Researcher: The target is a DUF4142 domain-containing protein from Sphingomonas: MSRRETGIRTSAVFLAGAFAASGLWPLAAQQAGSRQTREFVQAAAQSDTFEELEAQTVLGQSADPQIRAFAQQMIEAHMQTTAALAAATMRAGLEPPSKAMSSDQAQWLGALQSVRGPEFDRLYVRQQVLAHRSALITEQRYASGGDQLDVKLAAASATPIIASHLQMAEQMQAKFGG

The starting design is a 72-residue minibinder: DLDDEEARAELERLIPRDDPVAFLNLISSVNPSRLSPETLRAMIAYARRMARKSDNRDQFDAAIDIVRRALR

This is the structural model for those sequences.
């Protein structure tokens, strides 16, 4: 898609018509990365955006000190993982990902925004457990099998952070009846 | 929160369809520790089918993990 000519190094080799032209290399656009890597970078960026927007919703709606403290941690931590991912993609020469949420994530955010009171806190915590379990699987998969070193190291660094967040969310879920 | 009968009814409605969003919303609408083992196992079976069909299998694997923890 169009607006994505960013960060691409173009190398092209002209095919020479002369049969004796050996070693001629076509100039080709530098790839933004493998499909595996592009999909991971996109998913990680979307997850960070989702977590930040959910946490902002919490700070506008929840009065529970523990829920609010968790949300503040989510904003800070996911800004840090976003920055680390951005640095890794830059070092790798990759096009930065879109930060727009997936349609599923937007529906979850909308569902959260539609409720109030104790039901809000329970729904937030349930969404956070599911989202962090999903993110942990995604990060672990790329940390173990990713084909771009800088991004693989970023995934490995994010993994314990996401695991800690999941543990916190699970503890809150037990406490808030979820 | 849906009770066990309501959760089972929703799951039965989902079985003939590939509806990943509806299933994940179902998971968010229940307390798994209050569901019967039969309902939990049916949720796992559905999630496993969806994971095999879906490009977004990590969400379904996460749902399986959540439900499996309640089954223990």
């Amino acid at each position: 898609m169009s607006r994505r000519e960013t960060g691409i190094r173009t190398s092209a080799v002209f095919l020479a018509g002369a049969f004796a032209a050996s070693g001629l290399w076509p100039l080709a656009a530098q790839q933004a990365g493998s499909r595996q890597t592009r999909e991971f970078v996109q998913a990680a960026a979307q997850s960070d955006t989702f977590e930040e927007l959910e946490a902002q919703t919490v700070l506008g709606q929840s009065a529970d000190p523990q829920i609010r403290a968790f949300a503040q941690q989510m904003i800070e931590a996911h800004m840090q993982t976003t920055a680390a991912l951005a640095a890794a993609t830059m070092r790798a020469g990759l096009e930065p990902p879109s930060k727009a949420m997936s349609s599923d994530q937007a529906q979850w955010l909308g569902a959260l925004q539609s409720v109030r009171g104790p039901e809000f806190d329970r729904l937030y915590v349930r969404q956070q457990v599911l989202a962090h379990r999903s993110a942990l699987i995604t990060e672990q998969r790329y940390a173990s099998g990713g084909d771009q070193l800088d991004v693989k190291l970023a995934a490995a660094s994010a993994t314990p952070i996401i695991a800690s967040h999941l543990q916190m969310a699970e503890q809150m879920q037990a406490k808030f009846g979820g | 929160d849906l009770d066990d009968e309501e959760a089972r009814a929703e799951l039965e409605r989902l079985i003939p369809r590939d509806d990943p969003v509806a299933f994940l919303n179902l998971i968010s609408s229940v307390n798994p520790s209050r569901l019967s083992p039969e309902t939990l196992r049916a949720m796992i079976a559905y999630a496993r089918r969806m994971a095999r069909k879906s490009d977004n299998r990590d969400q379904f694997d996460a749902a399986i993990d959540i439900v499996r923890r309640a089954l223990r």

Where do they meet?

Modeller: All structures and binding outcomes here are computed, not measured. The site is mostly helical, with hydrophobic W108, L130 and I137 among the arginines R126, R133 and R141. The binder's helix 2 lies against target Q107, W108, R126 and L130, while its helix 4 runs along the target from L130 to R141.

Researcher: If the binder takes V21->S, would you predict stronger or weaker binding?

Modeller: Stronger. V21, in helix 2, rests against target Q107, whereas serine hydrogen-bonds to target D104. A hydroxyl probably suits this polar patch better, even though binder L24 loses contact with target L130. S21 is carried forward.

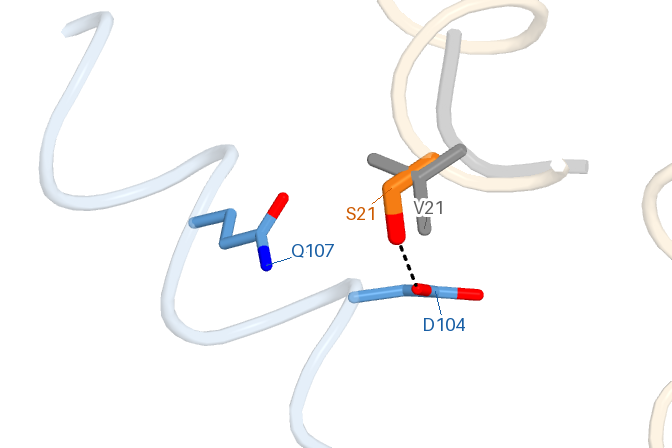
V21->S is shown with target D104 and Q107, with the old side chain gray, the new one orange and target residues blue. Dashes in these pictures mark polar contacts in a single prediction; the description keeps to bonds found in a majority of the models.

Researcher: Is D58->Y with A63->L expected to weaken or strengthen the association?

Modeller: To weaken it greatly, leaving no reliable bound arrangement. Both sit in helix 4. D58 lies against target I137 and T138, hydrogen-bonds to T138 and forms a salt bridge with R141, while A63 only grazes target L130. Tyrosine gives up the charge and both substitutions add bulk, so either could be responsible. Neither is kept.

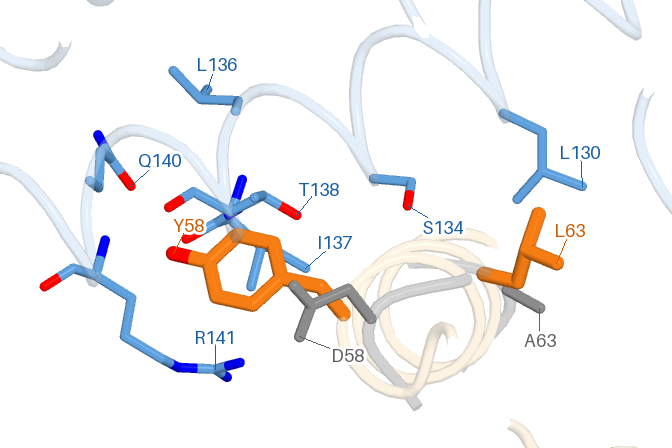
D58->Y and A63->L are overlaid on the earlier pose, near target L130, I137, T138 and R141.

Researcher: Can you tell me whether D1->Q with D58->P damages the predicted interface?

Modeller: Yes, binding likely suffers severely, and the binder cannot be placed with confidence. The candidate removes two salt bridges, from N-terminal D1 to target R126 and from D58 to target R141. Proline may also disturb helix 4. These effects can't be separated, and both aspartates stay.

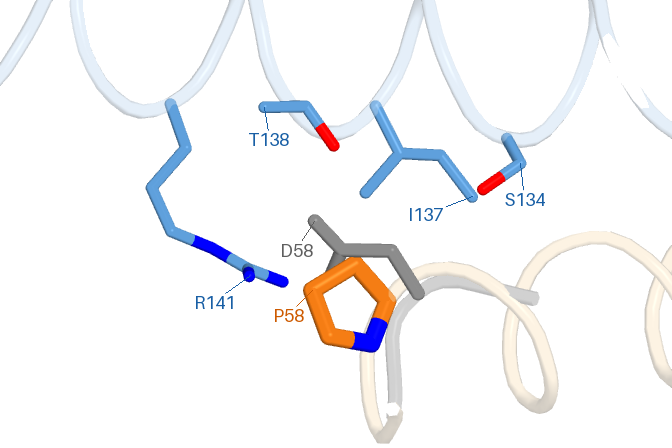
D58->P is overlaid on the earlier pose, near target S134, I137, T138 and R141.

Researcher: What is the expected affinity change for N56->K?

Modeller: A large increase. N56, in the loop before helix 4, has no lasting partner, but lysine reaches target D104 and forms a salt bridge. Helix 2 also gains contacts: N25 hydrogen-bonds to target Q107, I27 meets target L130, and S28 meets target W108. The added charge pair may help seat the whole binder. This becomes the best design so far.

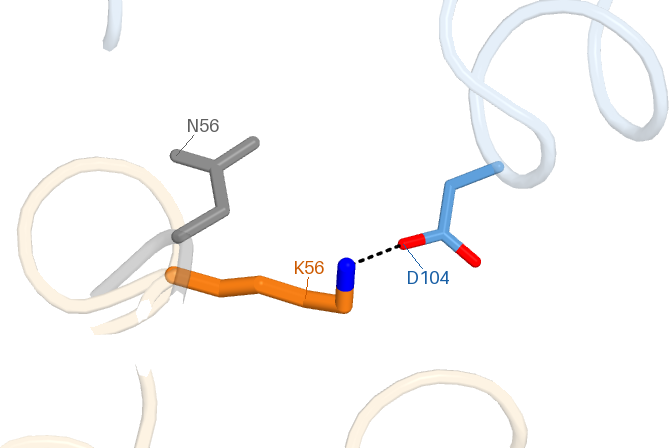
N56->K is shown with target D104.

Researcher: With R69->E, would you call the modelled binder stronger or weaker?

Modeller: Neither; it is comparable to the best design so far. R69, in helix 4, sits near the like-charged target R133. Glutamate turns that into a salt bridge, and binder D58 gains packing against target R141. That sounds favorable, so the contacts don't explain the flat result. R69 stays.

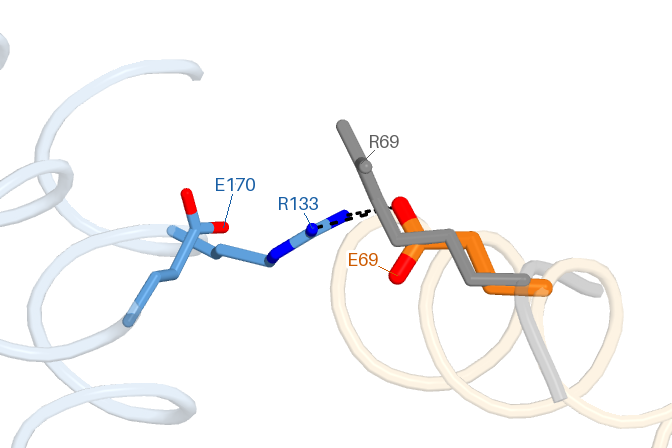
R69->E is shown with target R133 and E170.

Researcher: Does N25->R with D65->Q weaken or strengthen the predicted association?

Modeller: It strengthens it. In helix 2, N25's hydrogen bond to target Q107 gives way to arginine lying against that residue. In helix 4, Q65 keeps D65's packing on target R133 and adds a hydrogen bond to it. Binder R69 also gains a salt bridge with target E170. The credit belongs to the pair, and both are carried forward.

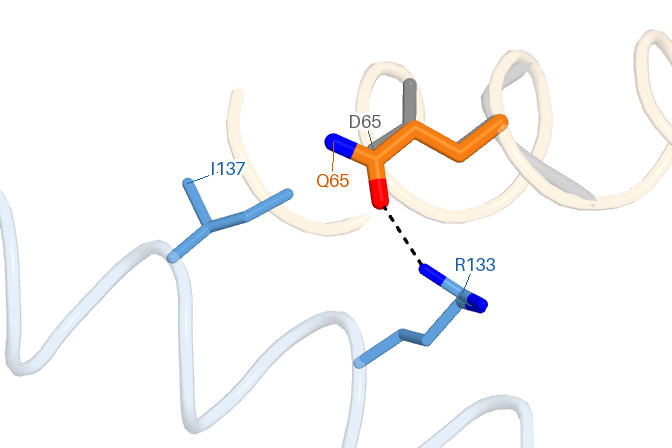
D65->Q is shown with target R133 and I137.

Researcher: Is Q59->N expected to damage the interface?

Modeller: Yes, binding likely suffers. Q59, in helix 4, only brushes target D104 and S134. The shorter asparagine hydrogen-bonds to S134, including through the backbone, so the contacts don't account for the decline. New hydrogen bonds may not repay the cost of displacing water. The best design so far is unchanged.

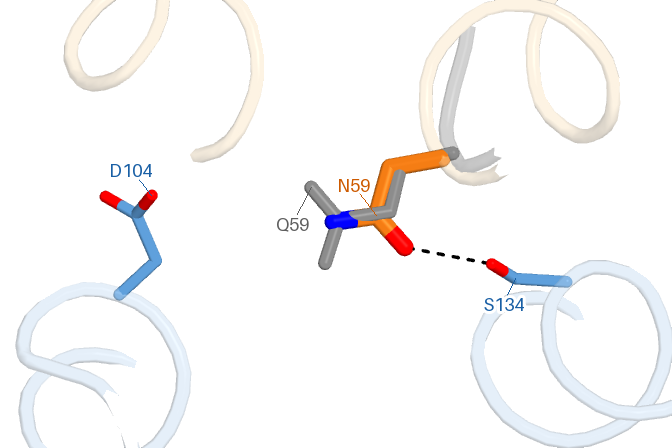
Q59->N is shown with target D104 and S134.

Researcher: What affinity change is expected for D58->R?

Modeller: A large decrease, with no dependable model of the complex. This substitution swaps the acid that pairs with target R141 and hydrogen-bonds to T138 for a long side chain of the same charge as R141. Together with the tyrosine and proline candidates, it suggests that this position needs a short acid. D58 stays.

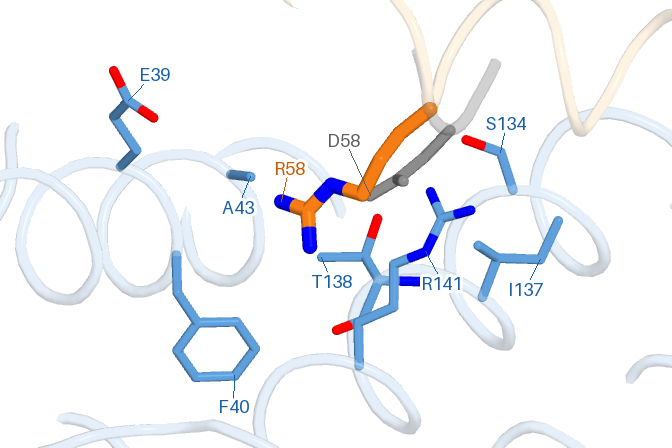
D58->R is overlaid on the earlier pose, near target I137, T138 and R141.

Researcher: Would D61->Q give a stronger or weaker binder in the predictions?

Modeller: Much weaker, and the docking becomes uncertain. In the best design so far, D61 also forms a salt bridge with target R141, one helical turn from D58. Glutamine can hydrogen-bond but is neutral, so negative charge probably matters here too. D61 is retained.

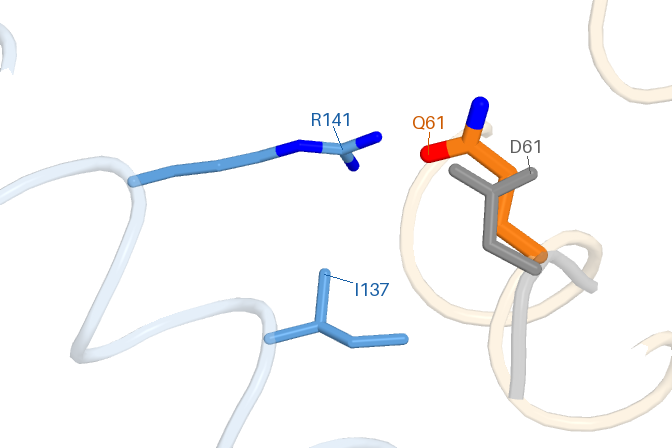
D61->Q is overlaid on the earlier pose, near target I137 and R141.

Researcher: Does S28->E with V30->D weaken or strengthen the computed association?

Modeller: It weakens it sharply, and no trustworthy placement emerges. S28 in helix 2 and V30 in the following loop both make backbone hydrogen bonds to target R126, and S28 touches target W108. Acids might seem to suit R126, but glutamate would also lie near hydrophobic W108 and L130, where burying a charge is costly. The aspartate could be at fault too, and both are dropped.

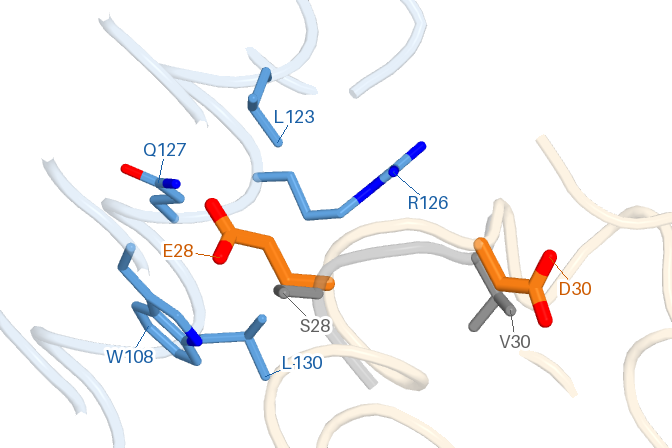
S28->E and V30->D are overlaid on the earlier pose, near target W108, R126, Q127 and L130.

Researcher: Can you tell me whether S28->L with Q59->N harms the modelled interface?

Modeller: No, it likely benefits binding. Leucine keeps serine's backbone hydrogen bond to target R126 and extends the packing from W108 alone to R126, Q127 and L130. N59 again hydrogen-bonds to target S134. Nearby, binder L24 trades its contact with target D104 and backbone bond to W108 for packing on W108. Binder I27 loses target L130, and binder N31 bonds to the backbone of target G177.

Since Q59->N alone does worse on the same background, the gain points to leucine, probably because it fills a hydrophobic hollow. Both substitutions enter the best design so far.

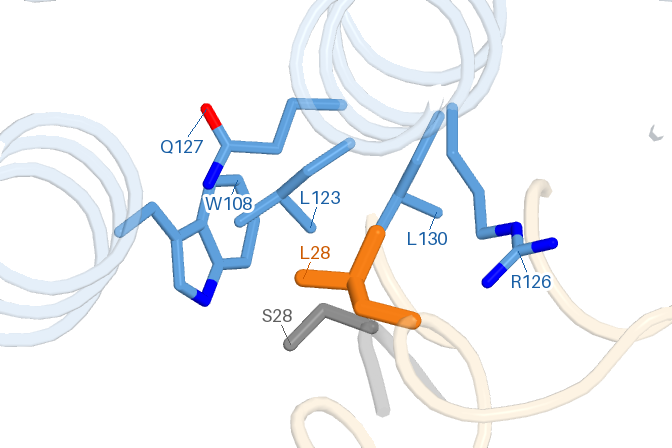
S28->L is shown with target W108, L123, R126, Q127 and L130.

Researcher: What is the expected affinity change for S54->G?

Modeller: None to speak of. Neither serine nor glycine at this loop position keeps a hold on the target. Binder R57 gains packing on target R141 and binder D61 gains a salt bridge with it, without a clear benefit. S54 stays.

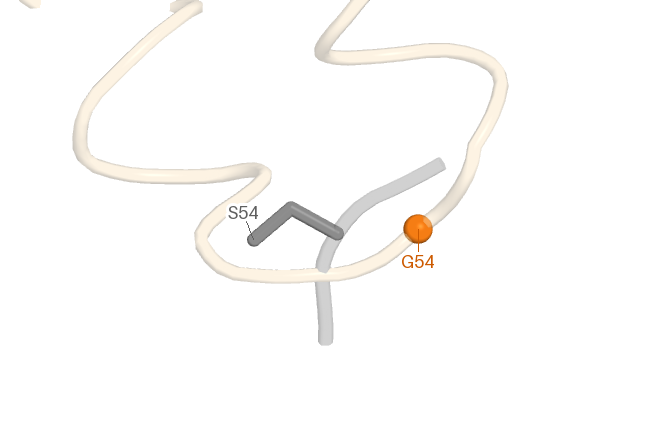
S54->G is shown with no target residue close enough to draw.

Researcher: With S29->A, would you predict a stronger or weaker binder?

Modeller: Neither; about as before. Both side chains, in helix 2, merely skim target R126, so the hydroxyl seems to add little. S29 is kept.

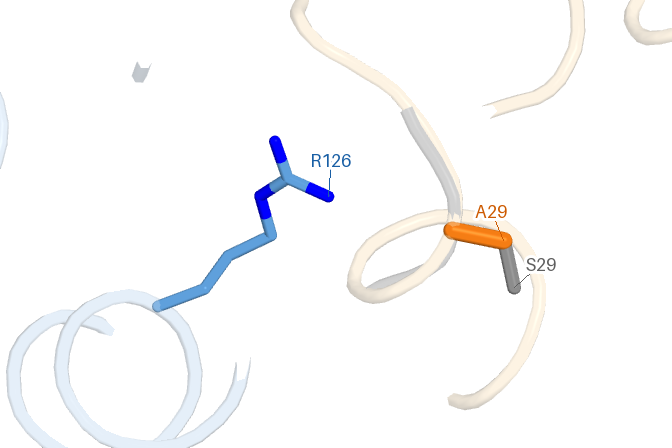
S29->A is shown with target R126.

Researcher: Is I27->V expected to weaken or strengthen the association?

Modeller: To do neither. I27, also in helix 2, now has only a glancing contact with target R126, and the smaller valine has no consistent one. There is apparently little to lose, and I27 remains.

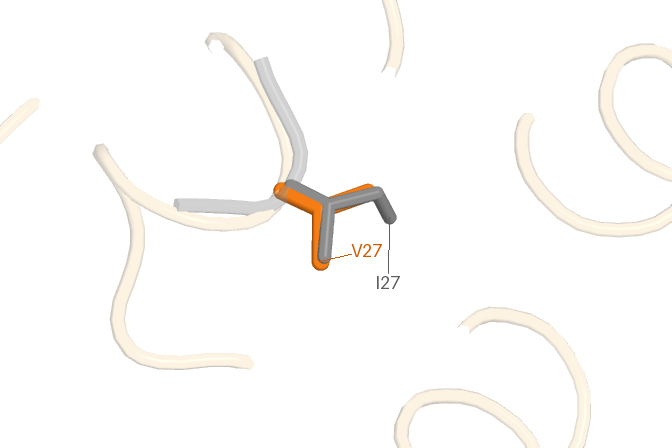
I27->V is shown with no target residue close enough to draw.

Researcher: Does R57->K with R69->F damage the predicted interface?

Modeller: Yes, binding likely suffers badly, and the complex can no longer be modelled reliably. Both helix 4 arginines sit near like charges, R57 by target R141 and R69 by target R133. Lysine keeps the charge, while phenylalanine removes R69's salt bridge to target E170 and puts a ring among charged groups. Glutamate is tolerated at 69 on an earlier background, so polarity may matter more than sign, but the lysine can't be cleared. Neither is adopted.

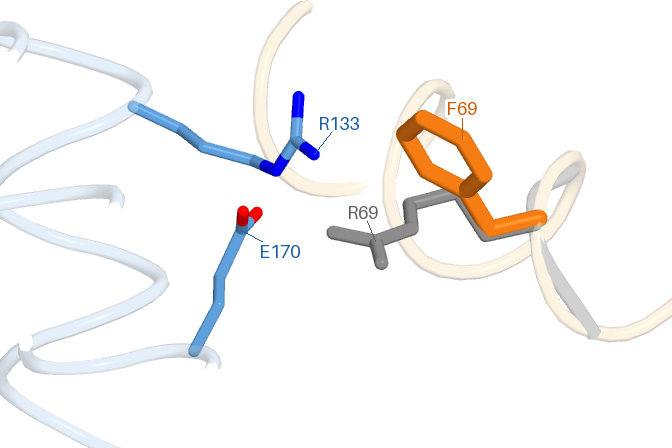
R69->F is overlaid on the earlier pose, near target R133 and E170.

Researcher: Which design is best overall?

Modeller: It carries V21->S, N25->R, S28->L, N56->K, Q59->N and D65->Q: DLDDEEARAELERLIPRDDPSAFLRLILSVNPSRLSPETLRAMIAYARRMARKSDKRDNFDAAIQIVRRALR

It is predicted to bind far better than the start, with a confident interface. In this complex, K56 hydrogen-bonds to target Q46 in place of its D104 salt bridge, and R25 hydrogen-bonds to target Q107.

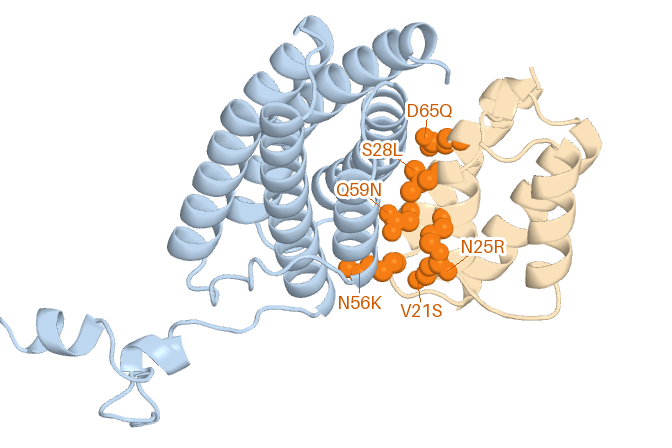
The whole final complex shows the target in pale blue, the binder in pale orange and the substituted side chains as orange spheres.

Researcher: What does this target want from a binder?

Modeller: The predictions favor aspartates at binder positions 58 and 61 near target R141, and leucine at 28 against target W108 and L130. Binder L24, A62 and I66 supply further packing, though they are never varied. Near target D104, a small hydroxyl at 21 and lysine at 56 are favored. R25 and Q65, facing target Q107 and R133, are supported only as a pair. The final design also keeps D1's salt bridges to target R122 and R126, and backbone bonds from positions 28 and 30 to R126.

The predictions argue against removing the acids near R141, introducing acids at 28 and 30 together, or combining lysine at 57 with phenylalanine at 69. Conservative substitutions at 27, 29 and 54 change little. As N59 and E69 show, an extra hydrogen bond or salt bridge does not by itself bring better predicted binding.